Q: The target is the bacterial sulfur reduction protein DsrE: MNVLLIINDPPYGTERCYNALRLAGALLKRSPENTVTVFLMADAVIAARRGQKVPEGYYSLERMLGRVLAGKGSVLLCGTCMDARGMTTEEMVAGAARSTMDELAAATEAADKVLVF

The starting design is a 92-residue minibinder: QRLRSAVEIVRLAIDDIGDDYLSKAVKRQYESRLSAVERALERGDLRGVERQLRGIRDLARRQERRDPKNAKHYERLAELALRAARNARRAQ

Predicted complex (target, then binder):
């Protein structure tokens, strides 16, 4: 099953990024037939920045994104959203790719399920 | 650093290899190579990092017939890390 997760909310200010990435991990572990695409847009692009230092006992969105990439998931970053925030792909978790609204549209058409967080 | 990020992703992928999915001998080979990558990275030995990452890529290629989807995935992750290692070495 091909699942697209679209994440809009800022990291750590709500739990929506956390819950979306927790679901992505669960979907990837449930079956080798599952694919998950995580599309980060708006303030959610910040979740992919390297070097996050979180208090002991807190979850790390950087690490959770790494688990998606390690589990054969894809992580796509809204390019214009990054540009508006002065961020570059080089600052992001390795394997996360700069993307576009056209690619999001194509991913939406190809997905069996689309969830928005 | 991008290289450390790429190596961590390889670590996470290899840690998820189960006995049911690949043989223990193959997992041990991946783990041995990856531990060598991590030690070389801690020493700043970027040529050693590249050498061991090529070893992981080649190991993945050899598993293609047994497990084409995962073998291609591990090869891709190793290639991502190799590109990052080459870029890091050129920046020195």
């Amino acid at each position: 099953m091909n699942v697209l997760l679209i994440i809009n909310d800022p990291p750590y200010g709500t739990e929506r990024c956390y819950n979306a990435l927790r679901l992505a991990g669960a979907l990837l572990k449930r079956s080798p037939e599952n694919t998950v695409t995580v599309f980060l847009m708006a303030d959610a692009v910040i979740a992919a920045r390297r070097g996050q230092k979180v208090p002991e006992g807190y979850y790390s969105l950087e690490r959770m994104l790494g688990r998606v990439l390690a589990g054969k998931g894809s992580v796509l970053l809204c390019g214009t959203c990054m540009d508006a925030r002065g961020m570059t792909t080089e600052e992001m978790v390795a394997g996360a790719a700069r993307s576009t609204m056209d690619e999001l549209a194509a991913a939406t058409e190809a997905a069996d399920k689309v969830l928005v967080f | 650093q991008r290289l450390r990020s790429a190596v961590e992703i390889v670590r996470l992928a290899i840690d998820d290899i189960g006995d049911d999915y690949l043989s223990k001998a193959v997992k041990r080979q991946y783990e041995s190579r990856l531990s060598a990558v991590e030690r070389a990275l801690e020493r700043g030995d970027l040529r050693g990092v590249e050498r061991q990452l090529r070893g992981i890529r080649d190991l993945a290629r050899r598993q293609e017939r047994r497990d084409p989807k995962n073998a291609k995935h591990y090869e891709r992750l190793a290639e991502l890390a190799l590109r990052a290692a080459r870029n890091a070495r050129r920046a020195q």

How does it sit on the target?

A: All structures and binding outcomes here are computed rather than measured. Along the binder's helix 1, R2 and S5 lie by target R50 and A94, while I9, L12 and A13 cover the target helix around G66 to A70, and D16 forms a salt bridge with target R67. From binder helix 4, N70 and H73 meet target K72, and L80 rests on target G95. This design is the baseline until a favored variant succeeds it.

Q: What happens in the first trial, R2N?

A: The calculation has no real preference, so the baseline stays. Binder R2 touches target A94 and hydrogen-bonds to the T89 backbone, but sits near the target's positively charged R50. Asparagine only grazes target R50, M92 and A94, so lost contact may cancel the relief from repulsion.

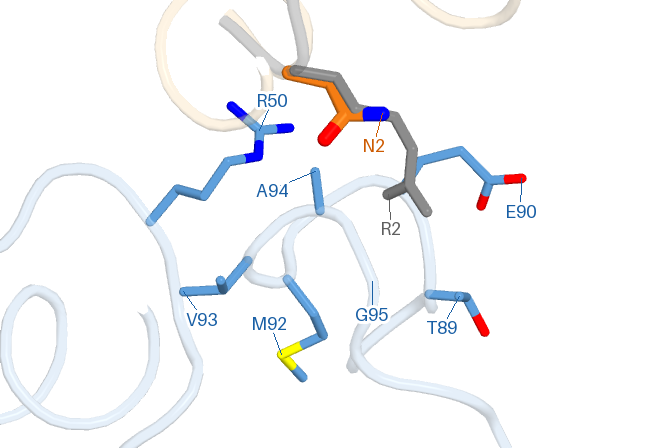
R2N near target R50, T89 and A94, with the old side chain gray, the new one orange and target residues blue. Each close-up shows one of several predicted models, with close polar atoms joined by dashes; the text goes by what most predictions agree on, which may be fewer bonds.

Q: And L77I, in helix 4?

A: It is disfavored by the calculation. Binder L77 only brushes target L69 and A70, yet the variant cannot be placed with confidence. Those light contacts do not explain the loss.

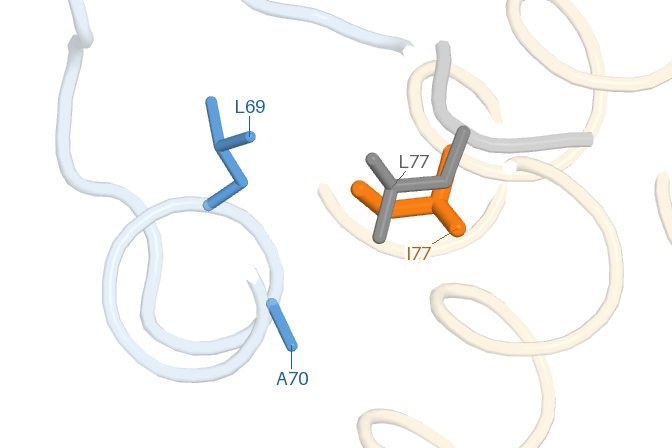
L77I beside target L69 and A70.

Q: How does N70Y fare?

A: It is expected to be a weaker binder. Binder N70 hydrogen-bonds to target K72, and with tyrosine the binding arrangement is uncertain. The long aromatic side chain probably cannot reproduce the short amide's bond.

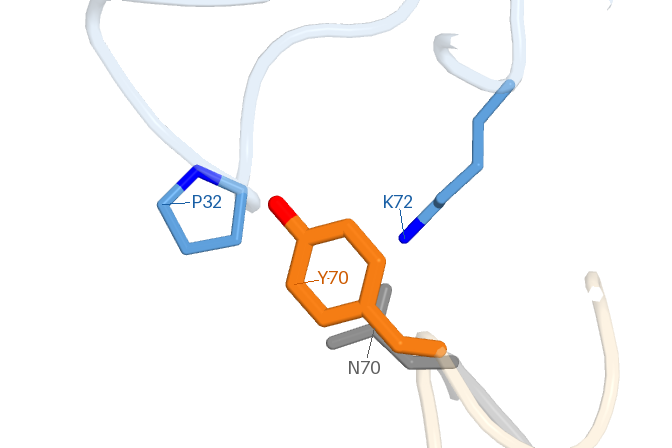
N70Y with target P32 and K72.

Q: What about A6I, in helix 1?

A: The calculation strongly disfavors it. Binder A6 just reaches target A94, and isoleucine yields no reliable complex. There may be too little room for a branched side chain.

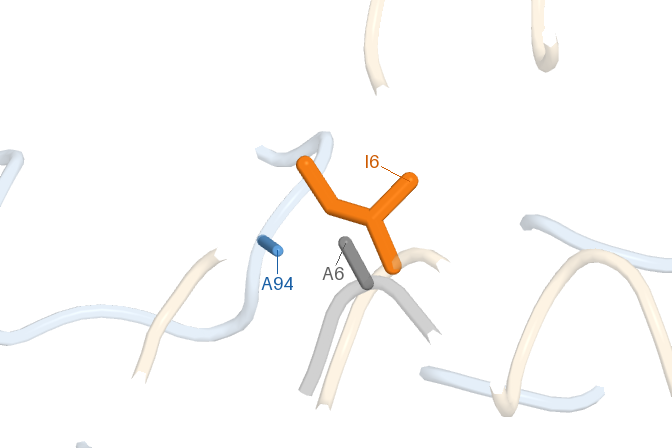
A6I next to target A94.

Q: What does R2L do?

A: This variant is expected to be a stronger binder and becomes the baseline. Leucine gives up the hydrogen bond to target T89 but lies against target R50 and A94. Like asparagine it removes a positive charge, so the added nonpolar packing is the likely difference between them.

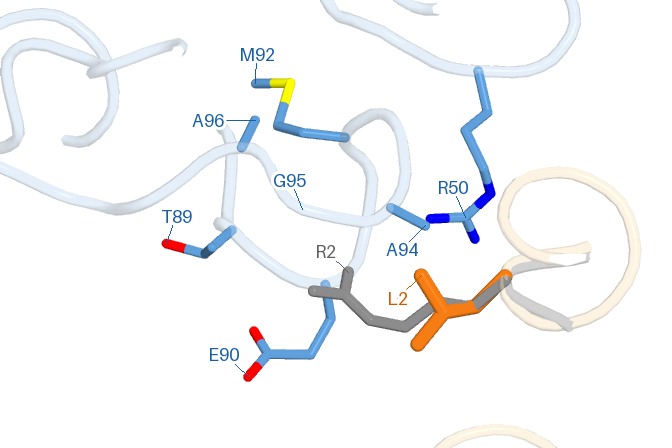
R2L among target R50, T89 and A94.

Q: With L2 carried forward, how does I9Y do?

A: It is expected to be a much weaker binder. Binder I9 nestles among target G66, L69, A70 and A94, in the middle of the interface. Tyrosine leaves the docking unresolved, plausibly because its ring and hydroxyl overfill this nonpolar patch.

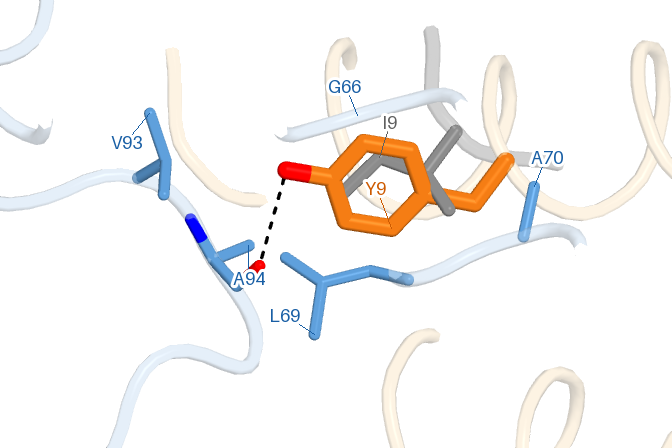
I9Y amid target G66, L69, A70 and A94.

Q: And the replacement H73D?

A: It is heavily disfavored. Binder H73 hydrogen-bonds to the backbone of target A70 and leans on K72, whereas the variant has no dependable placement. Charged aspartate cannot donate a hydrogen bond to a backbone carbonyl, which may be the problem.

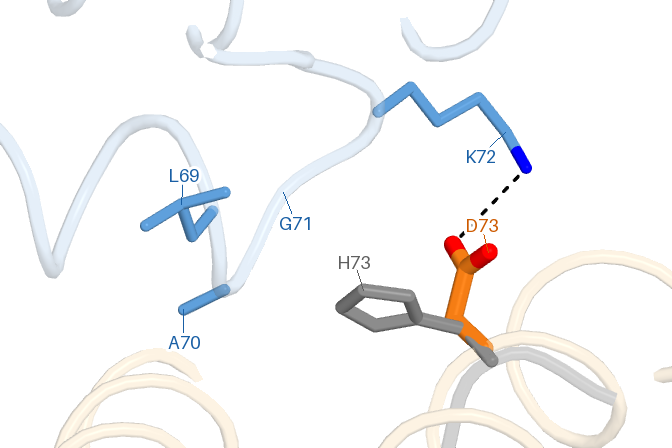
H73D near target A70 and K72.

Q: What comes of K69H?

A: Much weaker binding is expected. In the baseline, binder K69 forms a salt bridge with target E33. Histidine is shorter and mostly neutral, so it probably loses that pairing, though the modelled complex is too uncertain to show this.

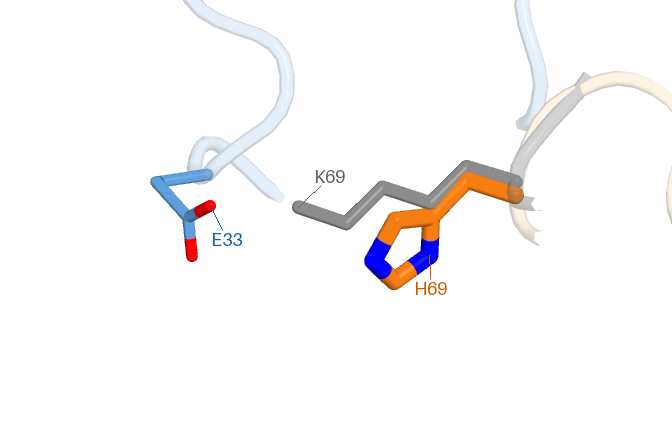
K69H laid onto the earlier design's pose, with target E33.

Q: How about H73E?

A: The calculation disfavors it by a wide margin. No trustworthy arrangement replaces histidine's contacts with target A70 and K72. Glutamate reaches farther than aspartate but also lacks a donor and a ring, suggesting that a negative charge near the target's lysine is no substitute.

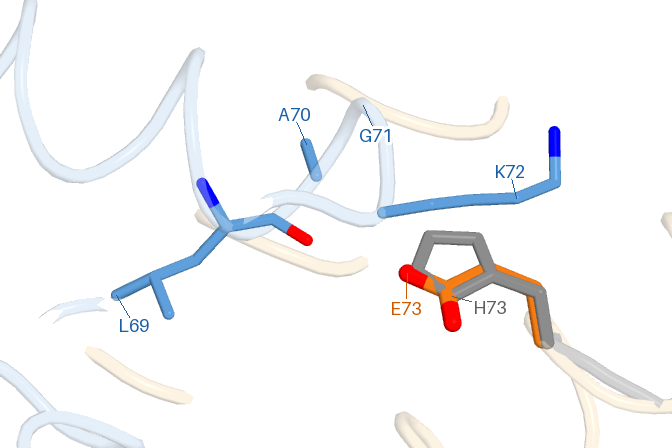
H73E superimposed on the earlier design's pose, by target A70 and K72.

Q: And K69Y?

A: This too is expected to bind far more weakly. Tyrosine cannot make lysine's salt bridge to target E33, and the binder's position becomes unclear. Both ring replacements point toward a preference for a flexible, positive side chain here.

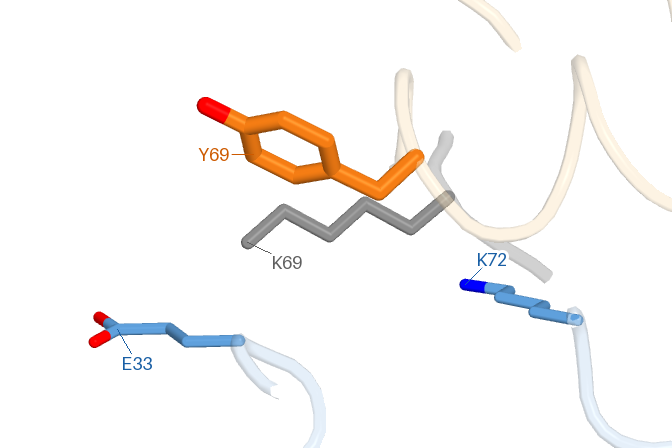
K69Y with target E33 and K72.

Q: Back in helix 1, what does A13Y give?

A: It is strongly disfavored. The methyl group of binder A13 sits directly against target A70, and no convincing fit emerges with tyrosine. A large ring would probably hold the two helices apart.

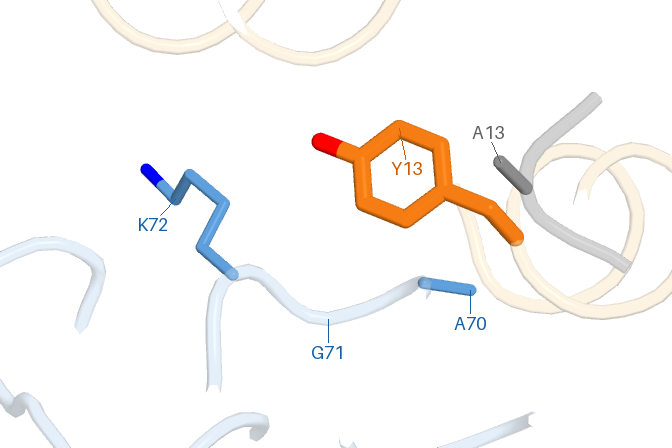
A13Y facing target A70, G71 and K72.

Q: What is the result for L12D?

A: It is expected to be a weaker binder. Binder L12 covers target G66 and R67, and aspartate trades that packing for a salt bridge with target R63. An exposed charge pair, competing with water, seems to be worth less here than nonpolar coverage.

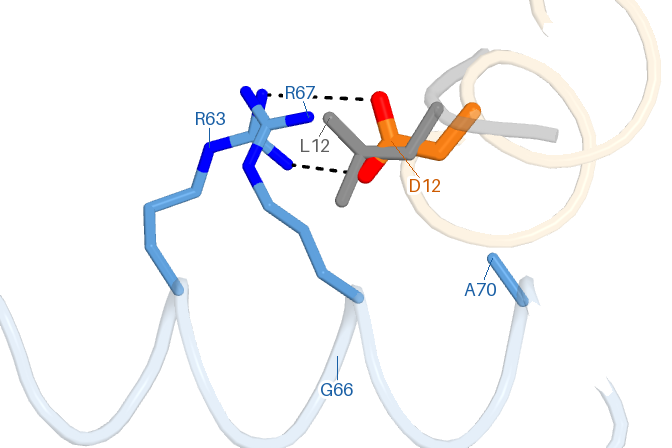
L12D alongside target R63, G66 and R67.

Q: What about Q1S, at the binder's N terminus?

A: It is favored by the calculation, so S1 joins L2 in the baseline. Glutamine and serine both only skim target R50, so the contacts leave the gain unexplained.

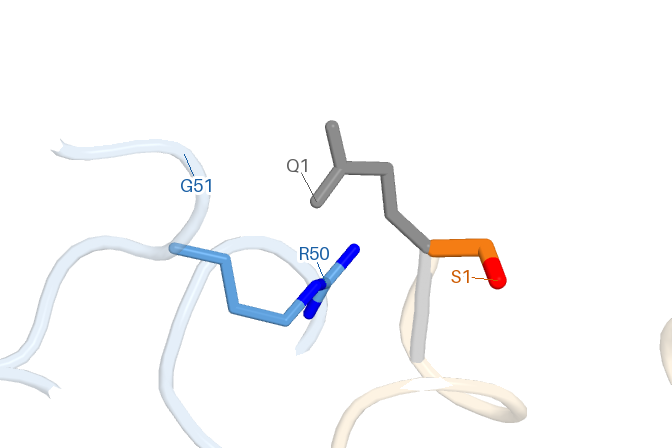
Q1S near target R50 and G51.

Q: And S1Y, at the same position?

A: That variant is expected to be a far weaker binder. Serine's faint contact with target R50 gives way to an uncertain complex. Since serine also outranks glutamine, small size may help at this end of the chain.

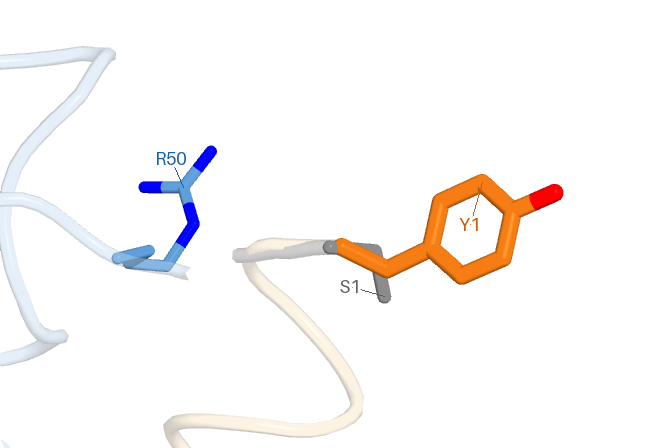
S1Y beside target R50.

Q: How does the A6F trial go?

A: It is sharply disfavored. Alanine makes only glancing contact with target A94, but phenylalanine, like isoleucine, prevents a confident placement. Together they suggest that binder position 6 must stay small to let the target approach.

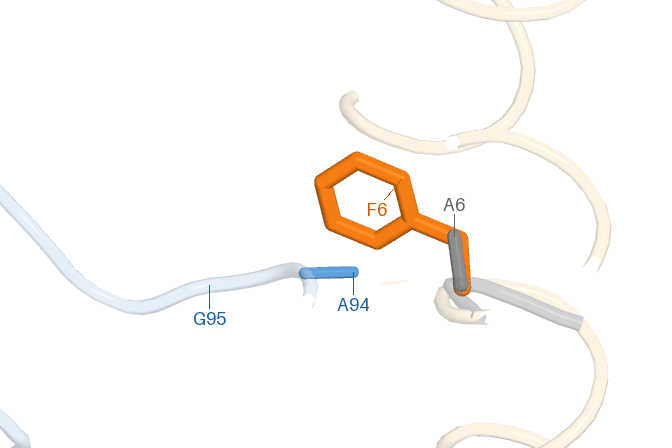
A6F with target A94 and G95.

Q: What does I9Y do on the present baseline?

A: Again, much weaker binding is expected. Binder I9 still fits against target G66, L69, A70 and A94, and tyrosine again gives no reliable docking. Serine at binder position 1 apparently does nothing to ease this restriction.

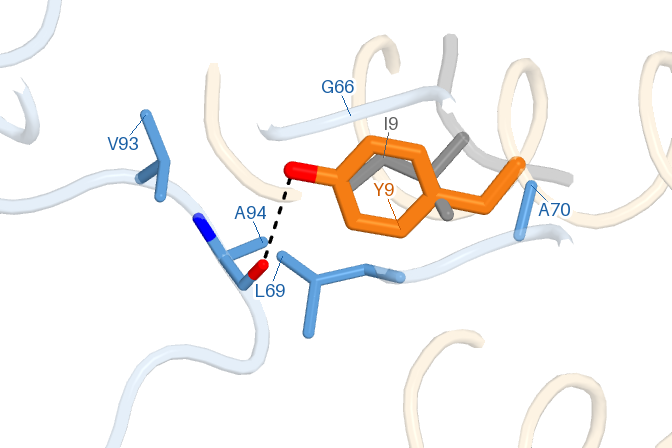
I9Y shown with target G66, L69, A70 and A94.

Q: And S5V?

A: The calculation strongly disfavors it. Binder S5 touches target R50 and hydrogen-bonds to the backbone of target A94. Valine lacks the hydroxyl and adds bulk, and either could account for the poorly defined complex.

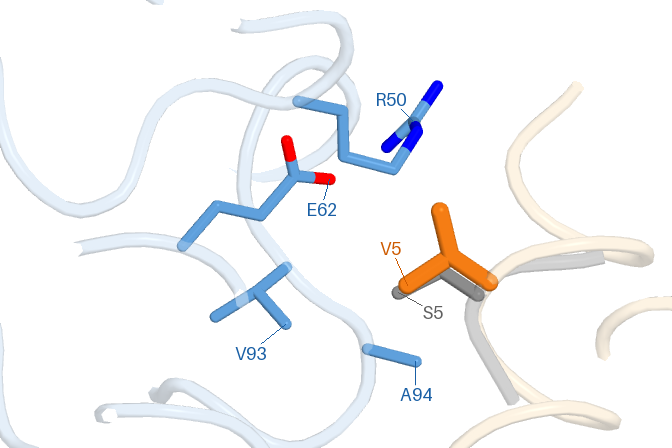
S5V overlaid on the earlier design's pose, near target R50 and A94.

Q: What happens with N70V?

A: It is expected to be a much weaker binder. The hydrogen bond to target K72 disappears, and valine finds no consistent partner. Elsewhere, binder D16 gains a salt bridge with target R67, binder Y21 meets target P32, and binder K69 exchanges a hydrogen bond to the P32 backbone for a salt bridge with target E33. These gains seemingly fail to compensate. Taken with N70Y, this suggests that the amide matters.

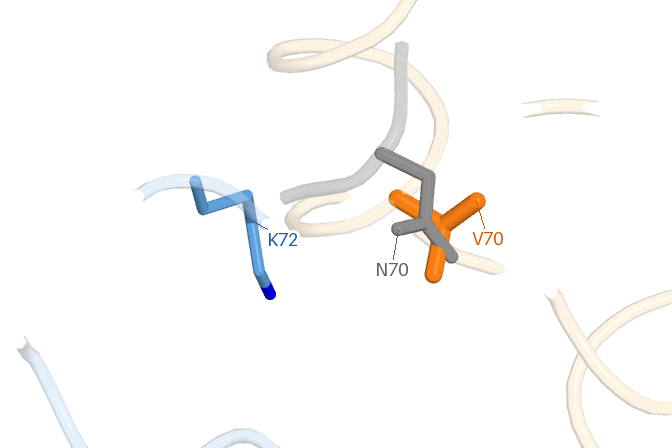
N70V next to target K72.

Q: What about L12F?

A: It is favored by the calculation and becomes the baseline. Just before this replacement, binder L12 rests on target R67 alone, while phenylalanine spreads across target R63, G66 and R67. Glycine leaves an open patch on a helix, and a flat ring can plausibly cover it while lying along the arginine side chains. That reading also fits the loss with aspartate.

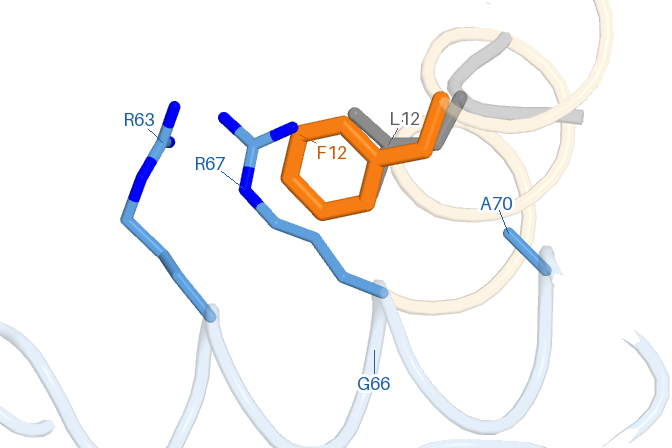
L12F against target R63, G66 and R67.

Q: Which design ranks highest overall?

A: The one carrying Q1S, R2L and L12F, which is expected to be a far stronger binder than the start and has a confidently predicted interface. Its sequence is: SLLRSAVEIVRFAIDDIGDDYLSKAVKRQYESRLSAVERALERGDLRGVERQLRGIRDLARRQERRDPKNAKHYERLAELALRAARNARRAQ

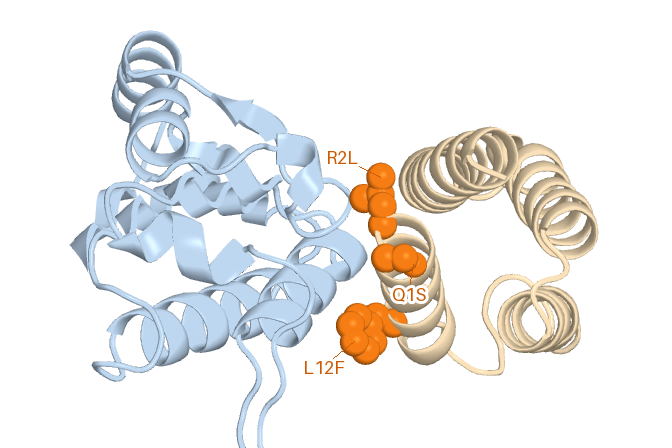
The whole final complex, with the target pale blue, the binder pale orange and the side chains changed by Q1S, R2L and L12F as orange spheres.

Q: So what does this target want from a binder?

A: On binder helix 1, the predictions favor nonpolar side chains sized to the surface: leucine at 2 against target R50 and A94, isoleucine at 9 in the central patch, and phenylalanine at 12 over target R63, G66 and R67. They favor small residues around these, with alanine at 6 and 13, serine at 1, and serine at 5 bonding to the target backbone.

On binder helix 4, they favor keeping L77 and the polar group of K69, N70 and H73. In the final model, all three polar residues meet target K72, and H73 also bonds to the backbone of target L69 and A70. Binder E8 pairs with target R63 and binder L80 covers target A94 and G95, though no trial tests either.

The predictions argue against added bulk at binder positions 1, 6, 9 and 13, acidic side chains at 12 and 73, and giving up the hydrogen-bonding residues at 5 and 70 or the lysine at 69.